Designing a nanobody against a flavodoxin

The binder covers a largely hydrophobic surface on a flavodoxin from a Lachnospiraceae bacterium. A central helix offers aromatic and aliphatic side chains with a glutamine among them. A loop and another greasy helical patch lie nearby, along with a stretch where lysines mix with phenylalanine and methionine.

Target sequence: MSKHKYLVVYASETGNTERVAKEIYSAIHSEEKELLQIRNWNGQSDGDIYFIGFWVNHSSCSIEIMDLLLSLHGKTVALFGTCGMGDSPAYHKLLENQILAFLPSDNRYMGAYFCRGKMSPEIRQSYDRFRGEKAATWEKMMQEYEASSTHPDNQDLLRANIFVDEVFHRIGIRK

Starting nanobody (VHH): EVQLVESGGGLVQAGGSLRLSCVASGITISNHFMAWYRQPPGNERDWVATILESLTGEADSVKGRFTVSRDNAKNTLYLQMNSLEPEDTATYYCWDFVLAIWGQGTLVTVSS

Co-folded model of the target and the binder:
Amino acid sequence: MSKHKYLVVYASETGNTERVAKEIYSAIHSEEKELLQIRNWNGQSDGDIYFIGFWVNHSSCSIEIMDLLLSLHGKTVALFGTCGMGDSPAYHKLLENQILAFLPSDNRYMGAYFCRGKMSPEIRQSYDRFRGEKAATWEKMMQEYEASSTHPDNQDLLRANIFVDEVFHRIGIRK
Amino acid sequence: EVQLVESGGGLVQAGGSLRLSCVASGITISNHFMAWYRQPPGNERDWVATILESLTGEADSVKGRFTVSRDNAKNTLYLQMNSLEPEDTATYYCWDFVLAIWGQGTLVTVSS
Repeated sequence: MSKHKYLVVYASETGNTERVAKEIYSAIHSEEKELLQIRNWNGQSDGDIYFIGFWVNHSSCSIEIMDLLLSLHGKTVALFGTCGMGDSPAYHKLLENQILAFLPSDNRYMGAYFCRGKMSPEIRQSYDRFRGEKAATWEKMMQEYEASSTHPDNQDLLRANIFVDEVFHRIGIRK
Repeated sequence: EVQLVESGGGLVQAGGSLRLSCVASGITISNHFMAWYRQPPGNERDWVATILESLTGEADSVKGRFTVSRDNAKNTLYLQMNSLEPEDTATYYCWDFVLAIWGQGTLVTVSS
């Protein structure tokens, strides 16, 4: 009888996605689980059910996750992540759709959870390029910076926990 | 201003080809997670194609016919559309996920 093995694999630069990944990892009620940063992914760790963590900030996003997604075949996959821009369901659906472009269709997809993540001081300083002639862009970036400044918060982590329960329900695995 | 401006749309016969351009100004987009979407008349915006650096993906309905690419020297995202069908009639938008901005759109009409 094989047990399900769980992998939580994430990219994180400033700790935002790592906080969510640790909550997801702790919510998995199994001894057959691993938590890995993407930089430590070498293809030797193998699992049945993958929670894969992605981030988008105001300068870039975690491209290294895409190579992992492209490599997955016949797996069960759920996505999670943090973003510094937009927290509406419409924005999250767009992000989900873009990431799914890199997941081969022979995988079983279980959905996504995204929340806001705090921007670094370095990213905040970079907005000064938009002052003056790009004032509307500067104001938008400042609004999003401030909206994200306390995130991920405890409600975001609670929602991440609930997301894990939803994934287990979709798979048909009892906790 | 930071802007995305699409161009290259127009009227084309079924079976024809068009190349759409999305020119970014005020920001460099070379490492941005970007996509093309389309909005058929009276419908919601649908995902068409995605690009992140050299990695690309296309919706099943356009796979093999549409190709997304980026020219970093021109700060431009492209959508090459071949073997066009009337069902491809829509306003096409480029989207930058990093900045959460849309272009204004370019209309493609495919006649039978």

Residues are numbered sequentially along each chain, not by an antibody scheme. All structures and effects on binding here come from computer predictions, and none has been measured. Each mutant is made from and compared with the template, meaning the best design so far.

1. The binder's Ala100, in CDR3, rests against the target's Met85 and Tyr91, and its backbone hydrogen-bonds to Lys140. Is the A100T mutant predicted to bind at least as well as the template? No, it falls far short. Threonine keeps those contacts and even adds a hydrogen bond to Lys140, so the contacts alone do not explain the loss. A branched side chain may be awkward where a methyl group sufficed.

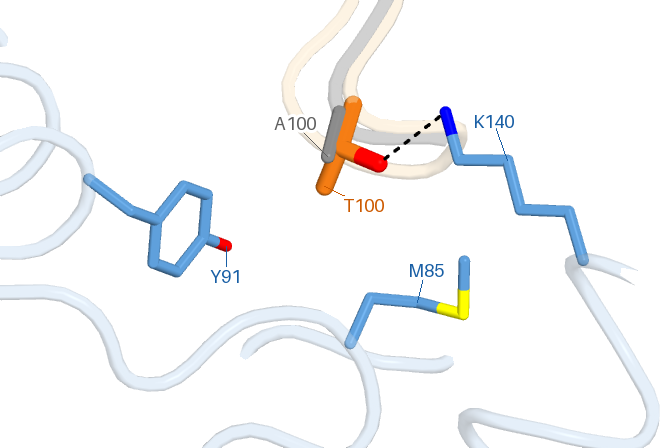
A100T beside the target's Met85, Tyr91 and Lys140, with the old side chain gray, the new one orange and target residues blue. In every panel, a dashed line is a polar contact in that particular model; only those that persist from model to model count as bonds in the text.

2. Next door, the binder's Leu99 touches the target's Met141 and makes its own backbone hydrogen bond to Lys140. Does L99F help or hurt predicted binding? It hurts. Phenylalanine preserves both interactions and also reaches the target's Phe130. The added contact brings no net benefit, perhaps because a rigid ring adapts less well than leucine.

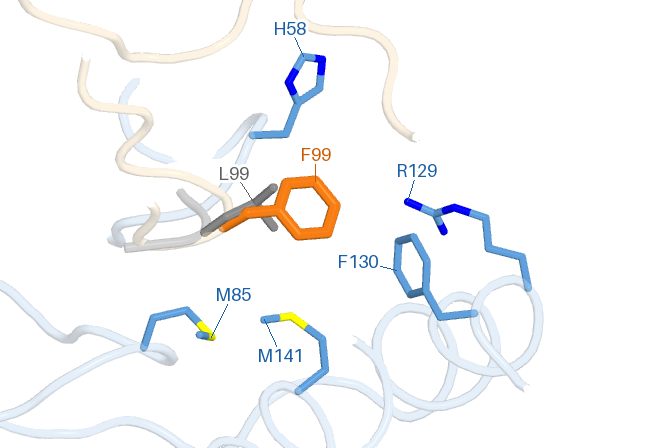
L99F with the target's Phe130 and Met141.

3. In CDR2, the binder's Leu52 lies against the target's Cys61, Ile63 and Met66. How does predicted affinity change with L52F? It falls sharply. The mutant cannot be placed on the target with confidence, so there are no new contacts to trust. Both residues are hydrophobic, which suggests that this patch is sensitive to size and shape.

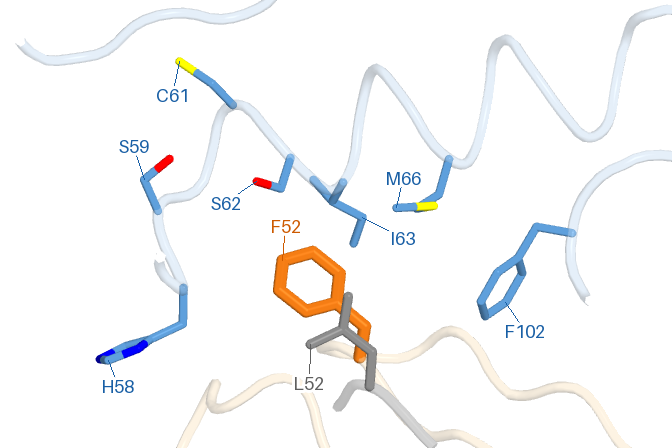
L52F near the target's Cys61, Ile63 and Met66.

4. The binder's Phe33, in CDR1, sits among the target's Phe54, Cys61, Leu95, Gln98 and Ile99. Is the F33M mutant predicted to bind worse than the template? Yes, much worse. No reliable binding arrangement emerges. A broad, rigid ring probably bridges these residues in a way that a narrow, flexible methionine cannot.

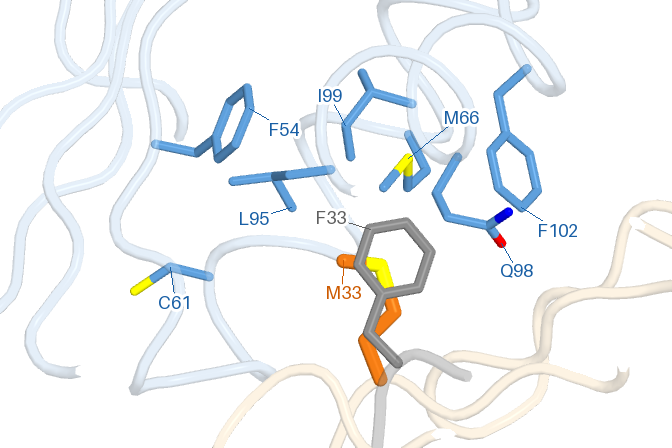
F33M among the target's Phe54, Cys61, Leu95, Gln98 and Ile99.

5. The template still has Ala100, touching the target's Met85 and Tyr91 and bonded through its backbone to Lys140. Does predicted binding go up, go down or stay flat after A100I? Down, though less than with threonine. Isoleucine keeps the same partners and gains none. A purely hydrophobic replacement also loses, so threonine's hydroxyl is unlikely to be the whole problem, and space here may be tight.

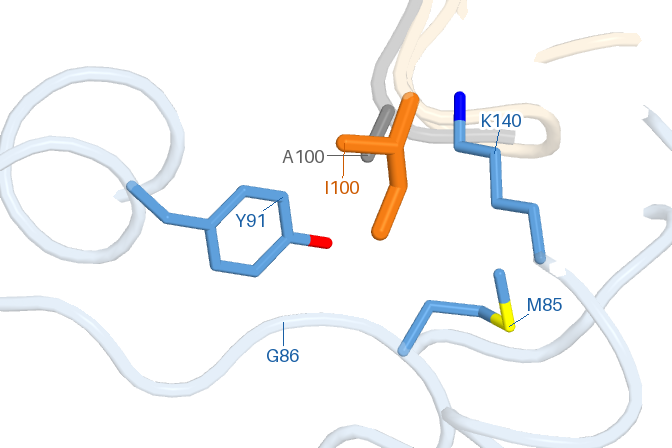
A100I with the target's Met85, Tyr91 and Lys140.

6. The binder's Phe97, in CDR3, meets Tyr91, Leu94, Leu95 and Gln98 on the target's central helix, with a backbone hydrogen bond to Tyr91. If we swap in F97Q, is the binder expected to hold on any differently? Yes, it holds on far better, and this mutant becomes the template. Glutamine keeps the backbone bond and stays against Tyr91 and Leu95, adding hydrogen bonds to their backbones and to Gln98. Elsewhere, the binder's Tyr37 bonds to the backbone of Leu94, Trp95 bonds to Gln98 and Trp47 reaches Asn97, while Gly26 loses its bond to Lys134. Removing the bulky ring may let the binder settle more closely along the helix.

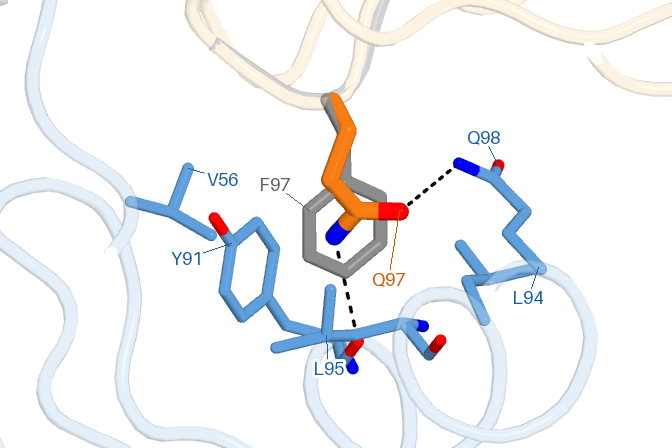
F97Q beside the target's Tyr91, Leu94, Leu95 and Gln98.

7. The binder's His32, in CDR1, only grazes the target's His58 and Ser59. Is the H32T mutant predicted to match or beat the new template? No, it falls short. Threonine makes no consistent contact with the target. The neighboring binder residue Phe33 gains Met66 but loses Leu95 and Ile99, and Ala35 loses Gln98, although Tyr37 and Thr50 pick up hydrogen bonds to the helix. Histidine may matter indirectly, by helping to position Phe33.

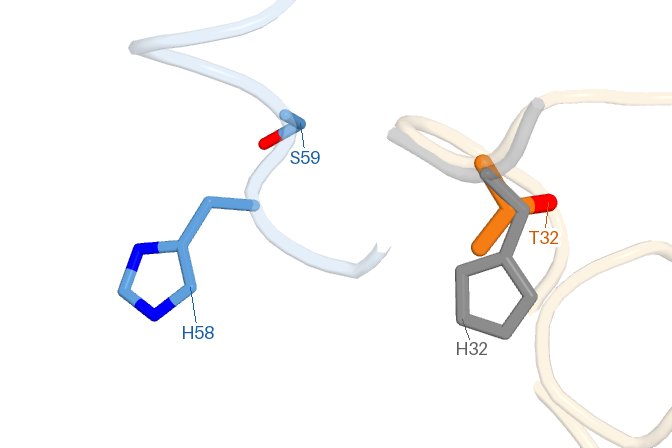
H32T near the target's His58 and Ser59.

8. Also in CDR1, the binder's Ile27 leans on the target's Phe130. Would I27Y help or hurt binding in the prediction? It hurts badly, and the position of the binder becomes uncertain. Pairing aromatic rings can be favorable, but tyrosine may be too long for this spot or may disturb the shape of the loop.

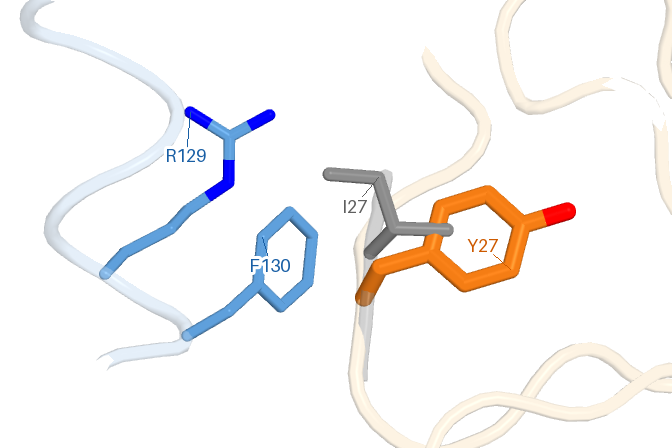
I27Y with the target's Arg129 and Phe130.

9. Leu52 of the binder still covers the target's Cys61, Ile63 and Met66. What happens to predicted affinity with L52D? It drops steeply, with no dependable model of the complex. Aspartate is close to leucine in size, but burying its charge against nonpolar side chains would be costly. Taken with the phenylalanine result, this suggests a need for both hydrophobicity and the appropriate shape.

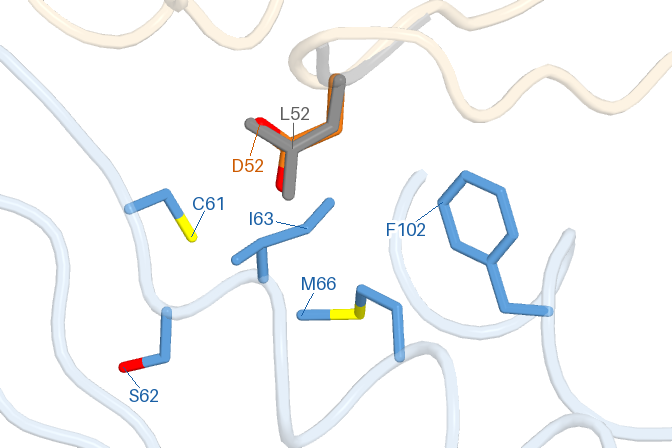
L52D, overlaid on the template's pose, with the target's Cys61, Ile63 and Met66.

10. The adjacent binder residue, Glu53, touches the target's Ile63. Is E53H predicted to be worse at binding than the template? No, they are comparable, and the template keeps glutamate. Histidine touches Ile63 too. The negative charge seems unimportant, as one might expect when the partner is a hydrocarbon side chain.

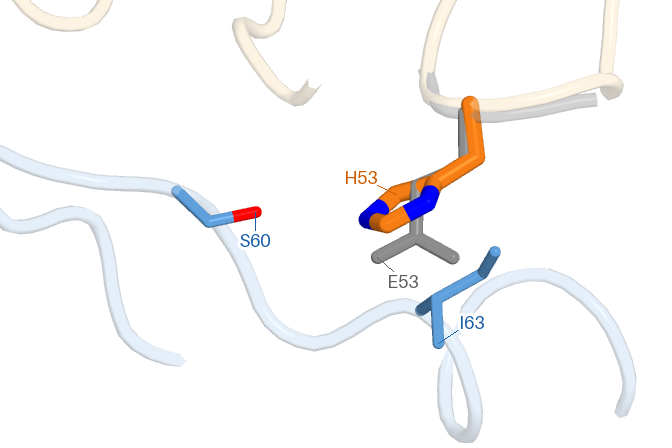
E53H near the target's Ser60 and Ile63.

11. The binder's Trp95, at the start of CDR3, lies against the target's Tyr91 and Leu94 and hydrogen-bonds to Gln98. Is predicted binding up, down or flat after W95I? Far down. The prediction no longer settles on a convincing complex. Isoleucine lacks both the broad face of the indole ring and its hydrogen-bond donor, and either loss could contribute.

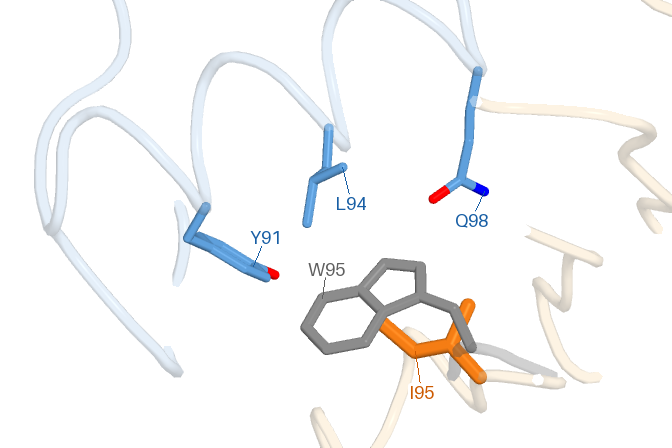
W95I beside the target's Tyr91, Leu94 and Gln98.

12. The binder's Gln97 touches the target's Tyr91 and Leu95, and hydrogen-bonds to their backbones and to Gln98. With Q97L swapped in, does the modelled grip on the target change? Yes, it improves, and this mutant becomes the template. Leucine gives up the side-chain hydrogen bonds, keeps the backbone bond to Tyr91 and nestles against Tyr91, Leu94, Leu95 and Gln98. The binder's Gly26 regains its bond to Lys134 and Phe33 gains Phe54 and Met66, though Phe33 loses Leu95 and Leu55 loses Ile63. Leucine has the same partners as the original phenylalanine, so the likely lesson is fit: this site favors something smaller than the ring, preferably nonpolar.

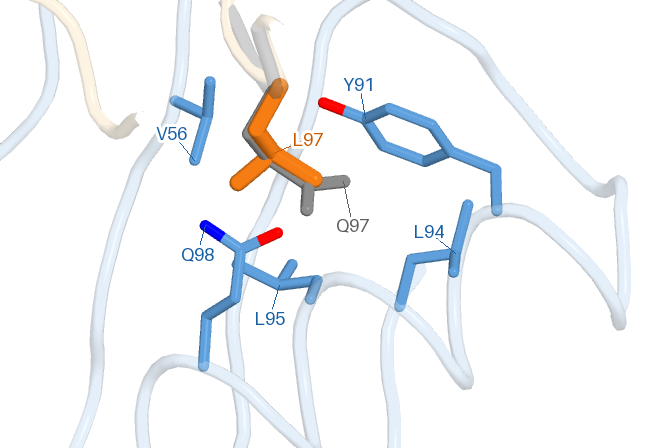
Q97L with the target's Tyr91, Leu94, Leu95 and Gln98.

13. The binder's Ile101, in CDR3, just brushes the target's Lys140. Does the I101E mutant at least equal the template in predicted binding? No, it falls well short. Glutamate forms no salt bridge with the lysine, nor any lasting target contact. The binder's Glu1 loses hydrogen bonds to Ala136 and Thr137 and comes near the like-charged Glu133, while Val2 loses Thr137. New contacts from His32 and Phe33 to the target's Ser59 do not compensate. Isoleucine may help hold the binder's N-terminus in place.

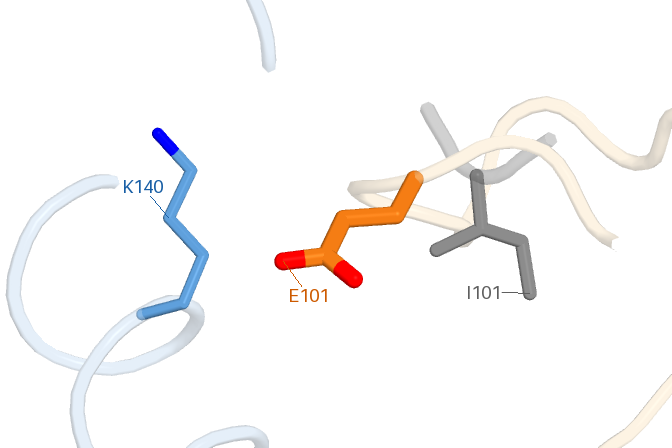
I101E near the target's Lys140.

14. The binder's Gly26, in CDR1, makes a backbone hydrogen bond to the target's Lys134. Is G26Q expected to help or hurt binding? Neither, so the template keeps glycine. Glutamine preserves the bond and adds side-chain contact with Lys134. There appears to be room here, but little reward for filling it.

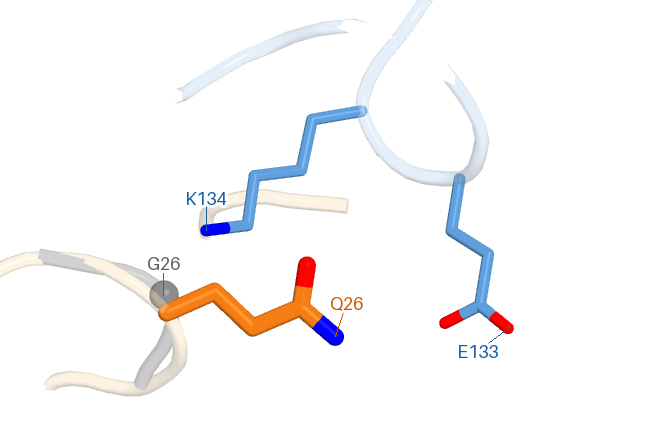
G26Q with the target's Glu133 and Lys134.

15. Ala100 of the binder remains against the target's Met85 and Tyr91, with its backbone bond to Lys140. How does predicted affinity respond to A100L? It falls sharply. Leucine keeps these interactions and extends to touch Lys140 and Glu144. Farther away, the binder's Gly26 loses its bond to Lys134 and Phe33 loses Phe54 and Met66, while Leu55 regains Ile63. Extra bulk may nudge the whole binder aside. Threonine, isoleucine and leucine all lose to alanine, although the penalty does not simply track size.

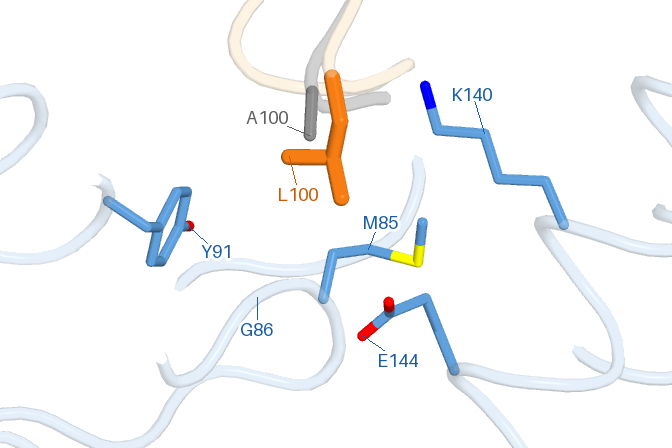
A100L among the target's Met85, Tyr91, Lys140 and Glu144.

16. The binder's Gly26 still reaches the target's Lys134 through its backbone. Is the G26D mutant predicted to bind worse than the template? No, the two are about level, and the template is unchanged. Aspartate loses that bond, forms no salt bridge and only skims the target's Phe130. The binder's Glu1 also loses its bond to the backbone of Ala136. These peripheral bonds seem to contribute little by themselves.

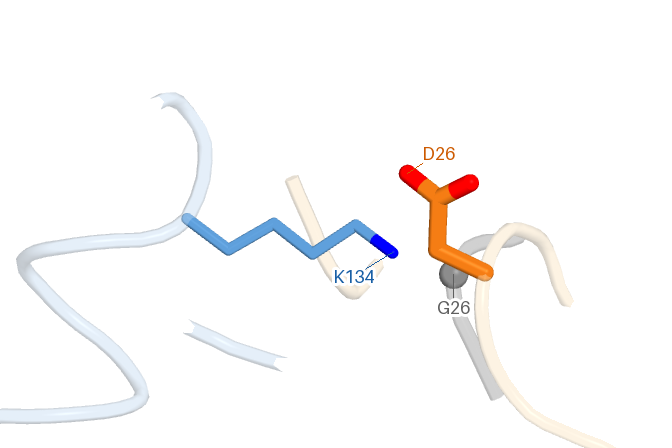
G26D near the target's Lys134.

17. Starting again from the binder's Gly26 and its backbone bond to the target's Lys134, does predicted binding go up, go down or stay flat after G26Y? Flat, and glycine stays. Tyrosine rests against Lys134 without the hydrogen bond. Amide, acidic and aromatic side chains are all accepted here, which suggests an exposed position at the rim of the interface.

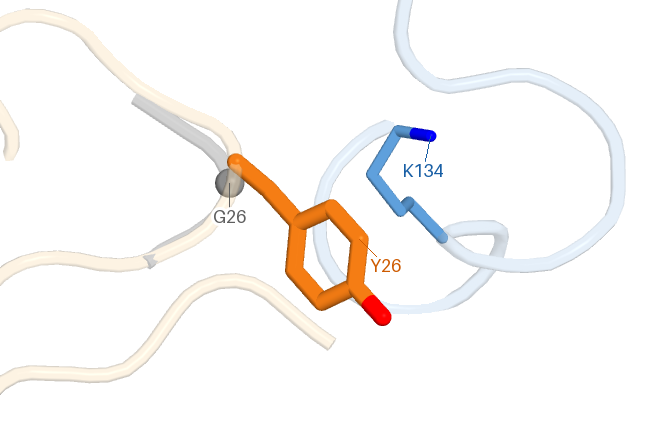
G26Y beside the target's Lys134.

18. The binder's Thr50, in CDR2, touches the target's Gln98 and Phe102 and hydrogen-bonds to Gln98. If we swap in T50Y, does the predicted hold on the target change? Yes, it weakens greatly, and no trustworthy placement remains. Tyrosine also has a hydroxyl, but carries it at the far end of a ring that probably cannot fit so close to the helix.

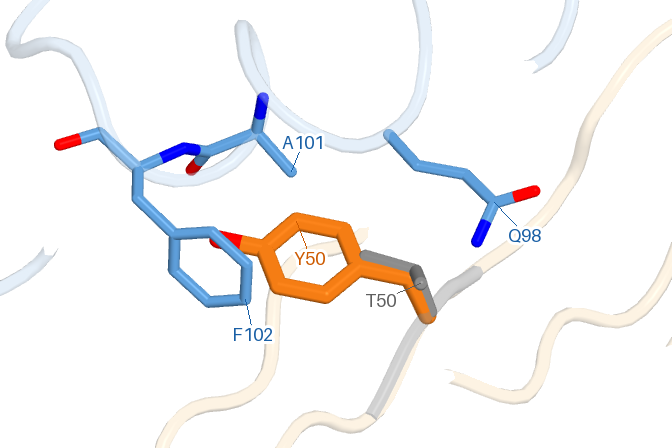
T50Y, overlaid on the template's pose, with the target's Gln98, Ala101 and Phe102.

The best design overall is the Q97L mutant, which differs from the start only by the substitution F97L. Its interface is modelled with confidence, and it is predicted to bind far better than the starting nanobody.

Final sequence: EVQLVESGGGLVQAGGSLRLSCVASGITISNHFMAWYRQPPGNERDWVATILESLTGEADSVKGRFTVSRDNAKNTLYLQMNSLEPEDTATYYCWDLVLAIWGQGTLVTVSS

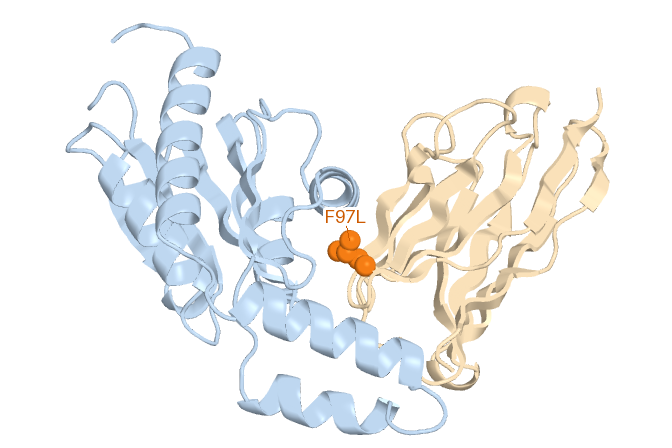
The whole final complex, with the target pale blue, the binder pale orange and the side chain that differs from the start as orange spheres.

The predictions favor a binder that fits closely along the target's helix from Tyr91 to Phe102. On the binder, that means a medium-sized aliphatic residue at position 97, where leucine beats glutamine and both beat phenylalanine. It also means a broad aromatic ring at 33, tryptophan at 95 and a compact threonine at 50, with the last two hydrogen-bonding to the target's Gln98. The patch around the target's Cys61, Ile63 and Met66 favors the binder's Leu52, while Met85 and Tyr91 favor the small Ala100.

Toward the edges, the predictions favor keeping the binder's Ile27 against the target's Phe130 and Leu99 against Met141. They also favor keeping His32 and Ile101, despite their slight direct contact. Binder positions 26 and 53 accept the substitutions tried, without gain. The changes to avoid are aromatic rings at 27, 50, 52 and 99, added bulk at 100, loss of the rings at 33 and 95, and negative charge at 52 or 101. In these models, a well-fitting side chain counts for more than an extra contact or hydrogen bond.